# Minibinder design against thiosulfate sulfurtransferase GlpE

The target was thiosulfate sulfurtransferase GlpE from Methylococcaceae.

Target sequence: MSVASGWRRIEISELPQLLERDDLTIFDMRDEFSYQQEHMGGARYLSNANLEEMIMKTPRDKPVLIYCYHGNASQSGARIFADFGFREVYDLIGGYEGLRTALAAAAAEPAYA

Starting binder sequence: SLSELIEEKSDELKGLTKSQAAVLIKSAAKNYGISLEEAAEYVIKHVPKYAERFSGFSKASNQ

Computed backbone of the complex, before any changes:
């Protein structure tokens, strides 16, 4: 797999090393209403209507994470960014809802004293 | 245990909810192949950035 097509799907376990990077651009491909209600901090809304603009404005040599509801649509978005020469592109397996589920599961686990 | 570790380091993890810290620590341990204690220290170094990344995600207060 060449650097020129450097799209990779990641699991939640890889998020800590990605999220601590200051130069990360995050795109939210869910619908605009869902984005406005809540989204990852600093995430930008991405849709077919603004896709070309985001590709033109986003640094190609910096990391990009794209997520959607469940990890389906973000695969297409990530492929498009990689095809435009972005060197480090990720999409999240399970999407926003997968992360929400992991957080809810962690909150529900009882502490044993 | 992870929950005992988070309670022990609660002051250093301020800025993250317990669930956020748990997910981050467990994930870092798995990703880097390190102990939960080592993963907690890694997460602690980056708490401000992680808190920022989860700021729009957390619903800690009533609407």
């Amino acid at each position: 797999m060449s650097v020129a097509s450097g799209w990779r799907r990641i699991e939640i376990s890889e998020l800590p090393q990605l999220l601590e990077r200051d130069d990360l651009t995050i795109f939210d491909m869910r619908d605009e209403f869902s984005y406005q209600q809540e989204h990852m901090g600093g995430a930008r809304y991405l849709s077919n209507a603004n896709l070309e603009e985001m590709i033109m404005k986003t640094p190609r040599d910096k990391p990009v994470l794209i997520y959607c509801y469940h990890g389906n649509a973000s695969q297409s978005g990530a492929r498009i960014f990689a095809d435009f020469g972005f060197r480090e592109v990720y999409d999240l397996i399970g999407g926003y809802e997968g992360l929400r589920t992991a957080l809810a599961a962690a909150a529900a686990e009882p502490a044993y004293a | 245990s992870l929950s005992e570790l988070i309670e022990e380091k609660s002051d250093e993890l301020k800025g993250l909810t317990k669930s956020q810290a748990a997910v981050l620590i467990k994930s870092a341990a798995k990703n880097y192949g390190i102990s939960l204690e080592e993963a907690a220290e890694y997460v602690i170094k980056h708490v401000p950035k992680y808190a920022e990344r989860f700021s729009g995600f957390s619903k800690a207060s009533n609407q």

All structures and binding effects described here were computed, and none was measured.

## 1. K49Y and K59R

In the starting binder, which served as the first baseline, K49 in helix 3 lay against target E20 and formed a salt bridge with target D22. The binder's loop residue K59 had no steady partner. The double mutant was predicted to bind far worse and was dropped. It had no reliable pose. Losing the charge pair with D22 may have hurt, though this mutant could not separate the two swaps.

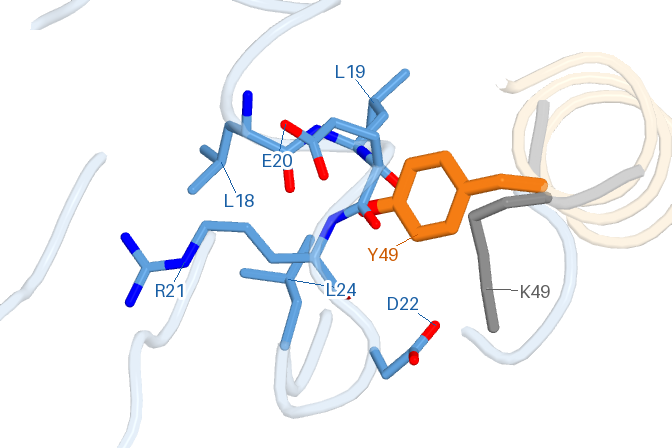
K49Y overlaid on the baseline pose near target E20 and D22, with the old side chain gray, the new one orange and target residues blue. Only one of the repeated predictions is pictured each time, with dashes for its possible hydrogen bonds; the discussion ignores those that don't recur across predictions.

## 2. V23L, Y42K and R53L

Binder V23 in helix 2 touched target A102 and L103, and Y42 in helix 3 hydrogen-bonded to target E20. R53, also in helix 3, hydrogen-bonded to the target backbone at L19, R21 and G41 and lay against L19, L24 and I26. Predicted affinity was severely compromised, and the baseline stayed. No dependable complex emerged. Leucine lacks arginine's side-chain hydrogen-bond donors, but any of the three swaps could have contributed.

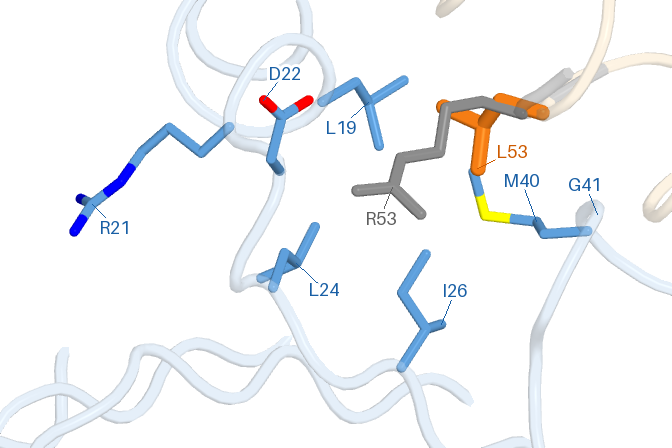
R53L overlaid on the baseline pose near target L19, R21, I26 and G41.

## 3. Y42Q

This swap changed only binder Y42, the hydrogen-bond partner of target E20. It made for a far worse binder in the prediction and was discarded. The mutant could not be placed with confidence. Glutamine can also donate a hydrogen bond, so tyrosine's longer reach and rigid ring probably mattered as well.

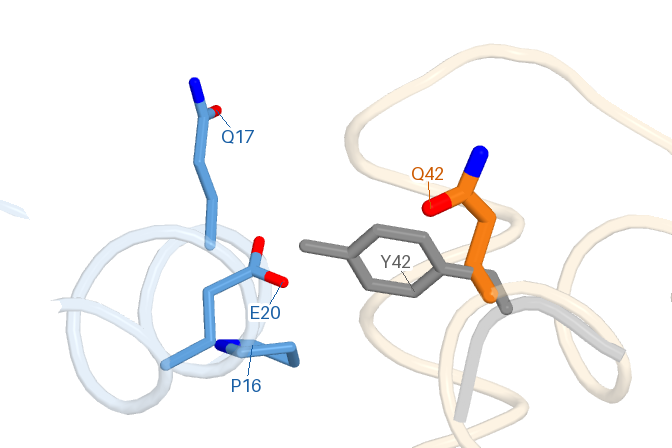
Y42Q beside target P16, Q17 and E20.

## 4. R53S and G56S

Binder R53 reached the target backbone at L19 and R21, while G56, in the loop after helix 3, only grazed target E38, H39 and G41. Against the baseline, the pair lost heavily on predicted binding and was not kept. Its pose was uncertain. Serine is probably too short to replace the arginine's contacts, although losing the flexible glycine may also have counted.

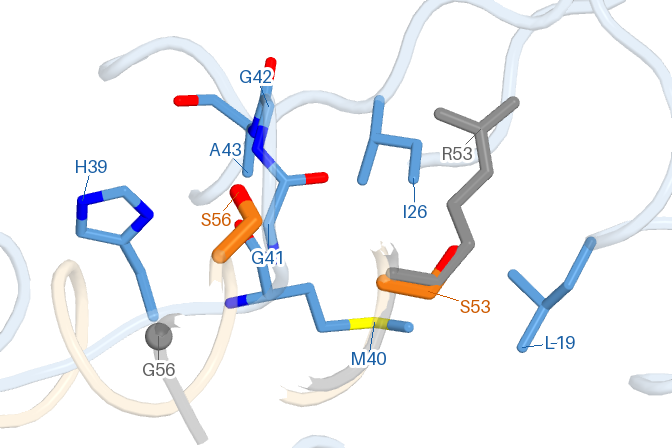
R53S and G56S overlaid on the baseline pose near target L19, I26, H39 and G41.

## 5. L24R and G56Q

Binder L24 in helix 2 rested on target P16, and G56 skimmed the target loop around H39. The mutant was classified as strongly affinity-reducing in the prediction, leaving the baseline in place. No trustworthy pose was found. A charged side chain plausibly suited the nonpolar proline ring poorly, but the glycine swap was not tested separately.

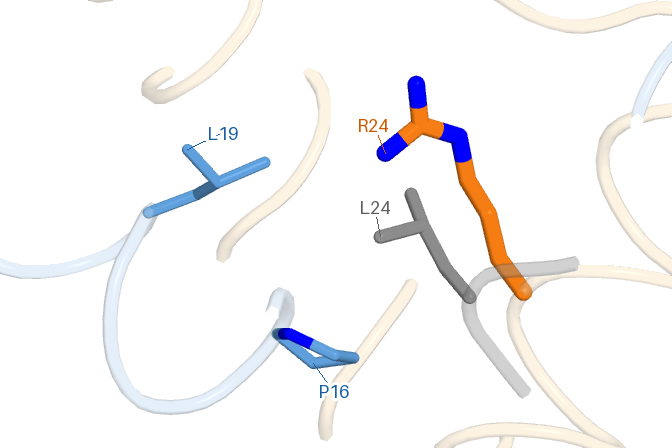
L24R overlaid on the baseline pose near target P16 and L19.

## 6. F54V

Binder F54 in helix 3 sat against target L19 and L103. Swapping it for valine was a large predicted setback and was rejected. The model gave no convincing complex. Valine is hydrophobic too, but is probably too small to bridge the two leucines, and it is less comfortable in a helix.

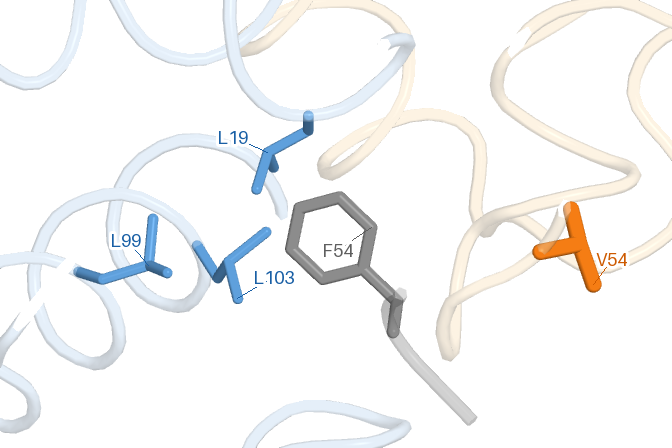
F54V overlaid on the baseline pose near target L19, L99 and L103.

## 7. K59R

The binder's loop residue K59, which had no lasting target contact, was now changed alone. The mutant was predicted to bind about equally well and was not adopted. R59 found no steady partner either. This pointed to K49Y as the likely cause of the loss in mutant 1.

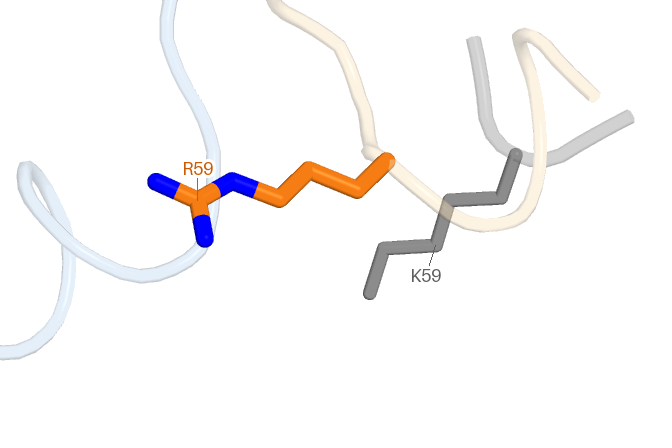
K59R with the old binder overlaid on the new pose and no target residue close enough to draw.

## 8. R53K

This swap kept the positive charge at binder position 53, where arginine bonded to the backbone of target L19 and R21. Predicted affinity fell sharply, so the arginine stayed. The lysine mutant had no well-defined pose. Charge alone was apparently insufficient: arginine's flat guanidinium group can donate hydrogen bonds to several carbonyls at once, in a geometry that lysine cannot copy.

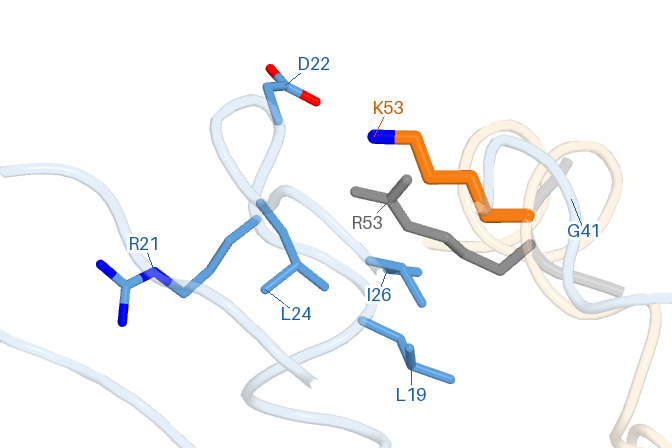
R53K overlaid on the baseline pose near target L19, R21, L24 and I26.

## 9. A22K and K26R

Both positions lay in binder helix 2, where A22 only brushed target A106 and K26 had no steady contact. Together the swaps made for a better predicted binder, which became the baseline. K22 lay against target A106 and hydrogen-bonded to its backbone, and both K22 and R26 formed salt bridges with target E109. The long, basic side chains seem to have extended the interface to this acidic residue, though their separate shares were unknown.

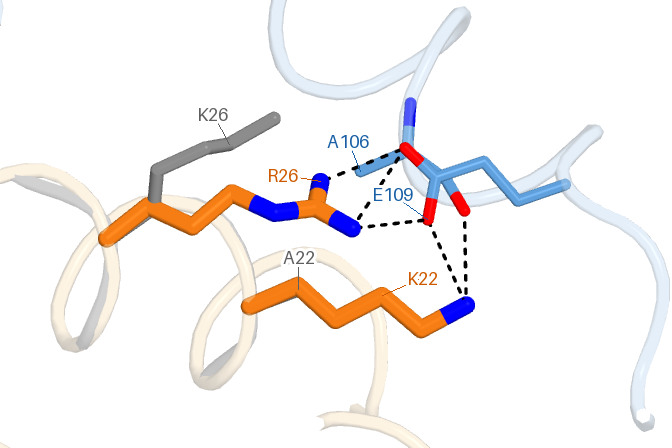
A22K and K26R beside target A106 and E109.

## 10. S19Y and F54Y

Binder S19 in helix 2 sat against target A106 and A107, and F54 touched target L19, L99 and L103. The pair lost to the baseline by a wide margin in predicted binding and was set aside. No credible pose was obtained. A ring at 19 may have crowded the two alanines, a hydroxyl at 54 may have fitted badly among the leucines, or both.

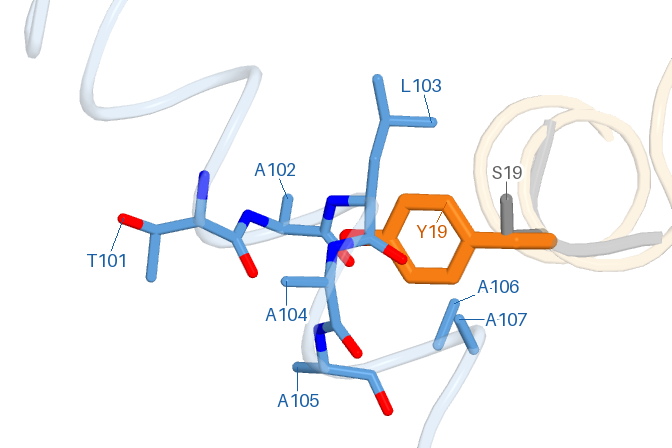
S19Y overlaid on the baseline pose near target L103, A106 and A107.

## 11. V23I and Y50H

Binder V23 contacted target A102 and L103. Y50 in helix 3 lay across target P16, L19 and E20 and hydrogen-bonded to the P16 backbone. The prediction classed this mutant as strongly affinity-reducing, and it went no further. Its placement was unreliable. Histidine is shorter and may have missed the backbone bond, but the extra bulk at 23 could not be ruled out.

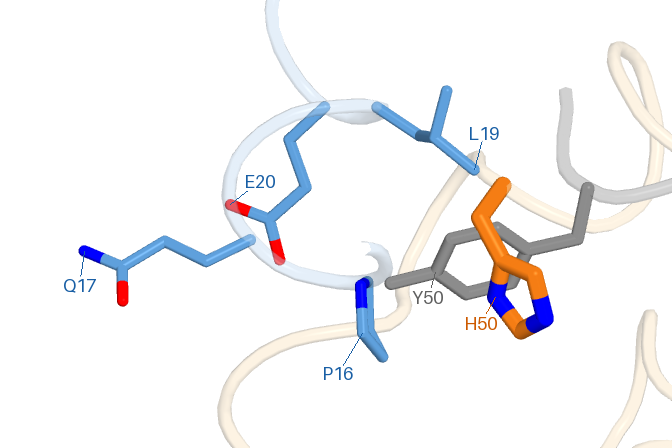
Y50H beside target P16, L19 and E20.

## 12. E52S and R53K

Binder E52 in helix 3 made only glancing contact with target G41, next to R53 and its backbone bonds. The result was a large predicted setback, and the baseline held. S52 still just grazed G41. K53 kept its contacts with target L19 and I26 and its main-chain bond to G41, but lost the hydrogen bonds to L19 and R21 and the contact with L24.

Elsewhere, binder K49 stopped resting on target D22 and bonded to the E20 backbone, while binder Y32 bonded to target Q17. These gains apparently could not replace the arginine's bonds, in line with mutant 8.

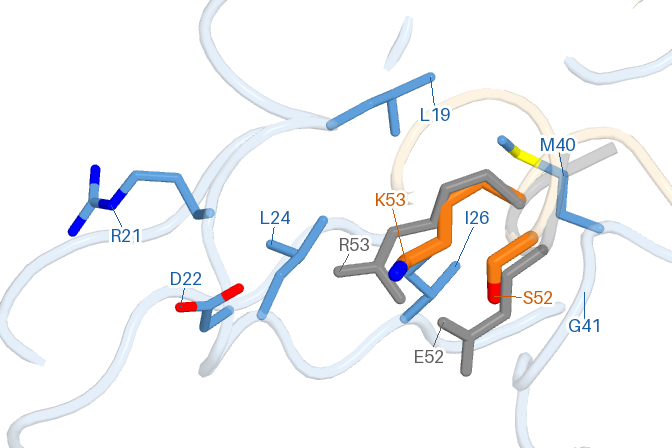
R53K and E52S beside target L19, R21, L24 and G41.

## 13. R53W

Tryptophan replaced binder R53, which combined backbone hydrogen bonds with nonpolar contacts to target L19, L24 and I26. The mutant was predicted to bind far worse and was dropped. It produced no reliable complex. As with the other swaps here, the likely problem was losing the guanidinium bonds, for which a large ring was no substitute.

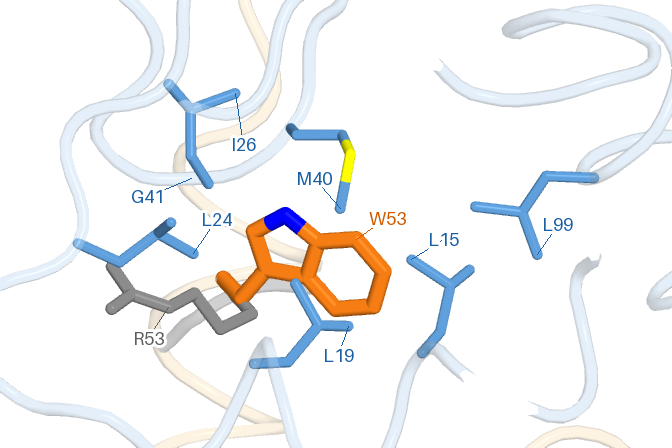
R53W overlaid on the baseline pose near target L19, L24, I26 and M40.

## 14. N31G

Binder N31 in helix 2 hydrogen-bonded to target Q17 in the baseline. With glycine there, predicted affinity improved, and the swap was carried forward. G31 only skimmed target S13 and Q17. Binder Y42 gained a contact with target P16, while binder Q20 lost one with target L103. The contacts did not clearly explain the gain, though removing the side chain may have let the binder settle differently.

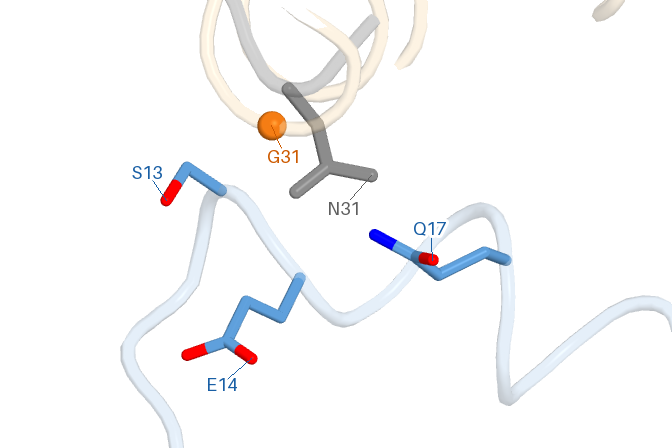
N31G beside target S13, E14 and Q17.

## 15. S27A

Binder S27 in helix 2 was tucked against target I12, S13 and P16. Alanine made for an essentially unchanged binder in the prediction and was not adopted at this step. It touched the same residues, suggesting that a small side chain sufficed and the hydroxyl added little.

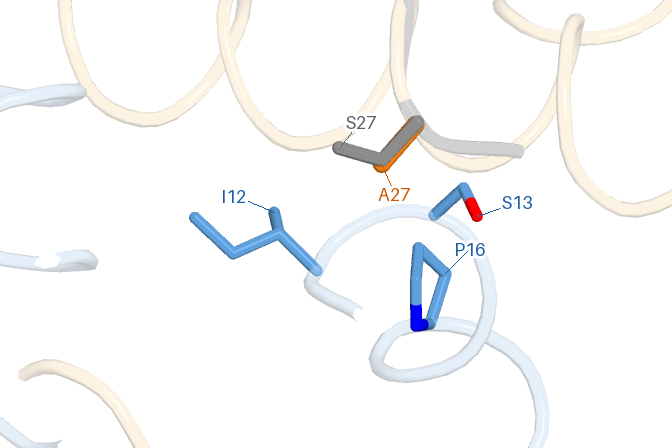
S27A beside target I12, S13 and P16.

## 16. S27A, Y32M and F57V

In binder helix 2, S27 touched target I12, S13 and P16, and Y32 touched target Q17. The binder's loop residue F57 spread over target M40, Y96, L99, R100 and L103. The triple mutant beat the baseline on predicted binding and replaced it.

A27 and M32 kept the old contacts, while V57 touched only M40 and Y96. Binder Y42 gained target Q17, and binder S58 formed hydrogen bonds with target E38 and R100. The smaller valine may have let the loop move closer. S27A had been neutral alone, but neither of the other swaps was isolated.

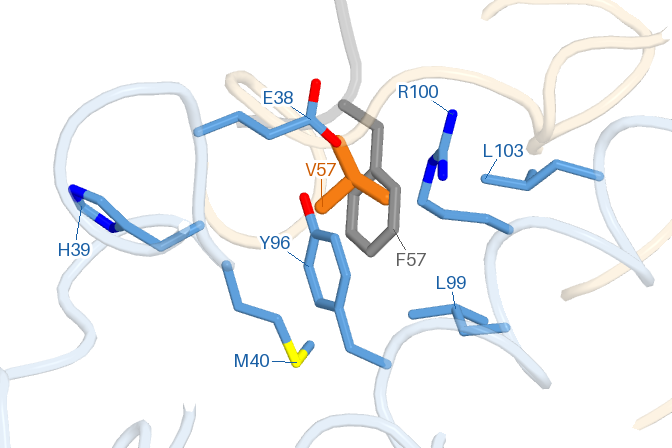
F57V near target M40, Y96, R100 and L103.

## 17. K30E

This swap reversed the charge of binder K30, which lay against target S13 from helix 2. It was classified as roughly affinity-neutral in the prediction, so the lysine stayed. E30 kept the contact, suggesting that charge mattered little there. Binder S58 lost its bonds to target E38 and R100, which cast doubt on their importance in mutant 16.

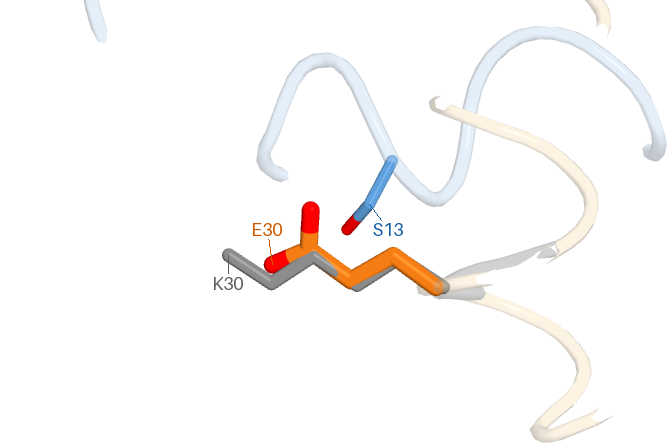
K30E beside target S13.

## 18. A27K, A28G and E52R

Binder A27 fitted against target I12, S13 and P16, A28 also touched P16, and E52 lightly met target G41. The combination was a major predicted setback and was discarded. Its pose could not be established. Lysine may have overfilled a site that took serine or alanine, and glycine may have loosened helix 2. The part played by E52R was unknown.

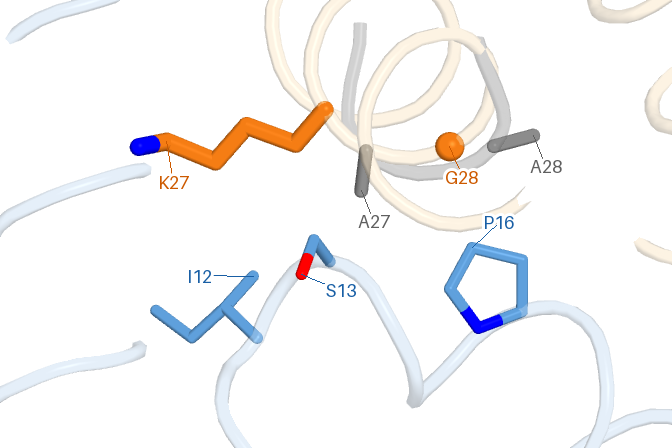
A27K and A28G overlaid on the baseline pose near target I12, S13 and P16.

## 19. L24F and F54Y

Binder L24 rested on target P16, and F54 on target L19, L99 and L103. The mutant was predicted to bind far worse and was not kept. F24 retained P16 and reached target L19, whereas Y54 touched only L99. Binder S58 and K59 lost backbone hydrogen bonds to target R100, and S58 also lost one to E38. The polar hydroxyl may have displaced the ring from the leucines, consistent with mutant 10, though crowding by F24 was also possible.

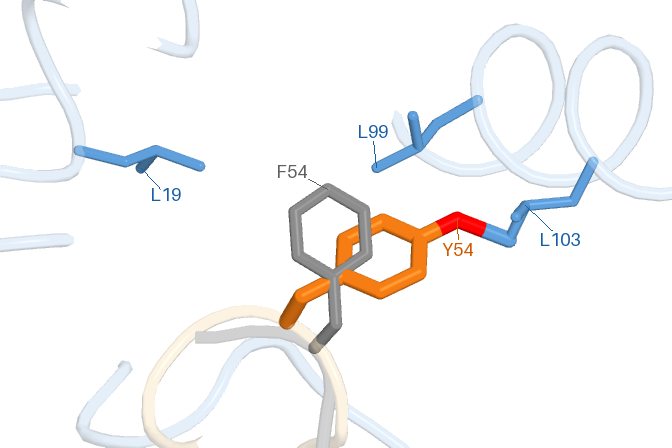
F54Y beside target L19, L99 and L103.

## The best design and what the target wants

Mutant 16 was the best design, carrying A22K, K26R, S27A, N31G, Y32M and F57V. It was predicted to bind far better than the starting binder, with a confidently modelled interface.

Final binder sequence: SLSELIEEKSDELKGLTKSQAKVLIRAAAKGMGISLEEAAEYVIKHVPKYAERFSGVSKASNQ

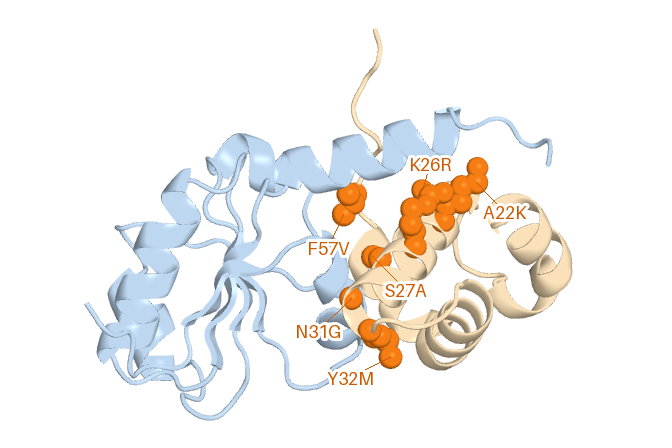
The final complex, with the target pale blue, the binder pale orange and side chains that differ from the start as orange spheres.

The predictions favored keeping the anchors in binder helix 3: arginine at 53 for the target backbone at L19 and R21, phenylalanine at 54 among target L19, L99 and L103, and tyrosine at 42 for target E20. Single swaps at each were very costly. With less direct evidence, they also favored Y50 against target P16 and K49 paired with target D22.

In binder helix 2, the predictions favored basic residues at 22 and 26 facing target E109, a small residue at 27 and glycine at 31. S19, V23, L24 and A28 supplied close contacts and were changed only in combinations, all of which fared badly. Methionine at 32 and valine at 57 were favored as part of a set, while binder positions 30 and 59 tolerated the swaps tried.

The predictions argued against replacing binder R53, even with lysine, and against shrinking the aromatic anchors. More tentatively, they disfavored a hydroxyl among the target's leucines and added bulk or charge against target P16.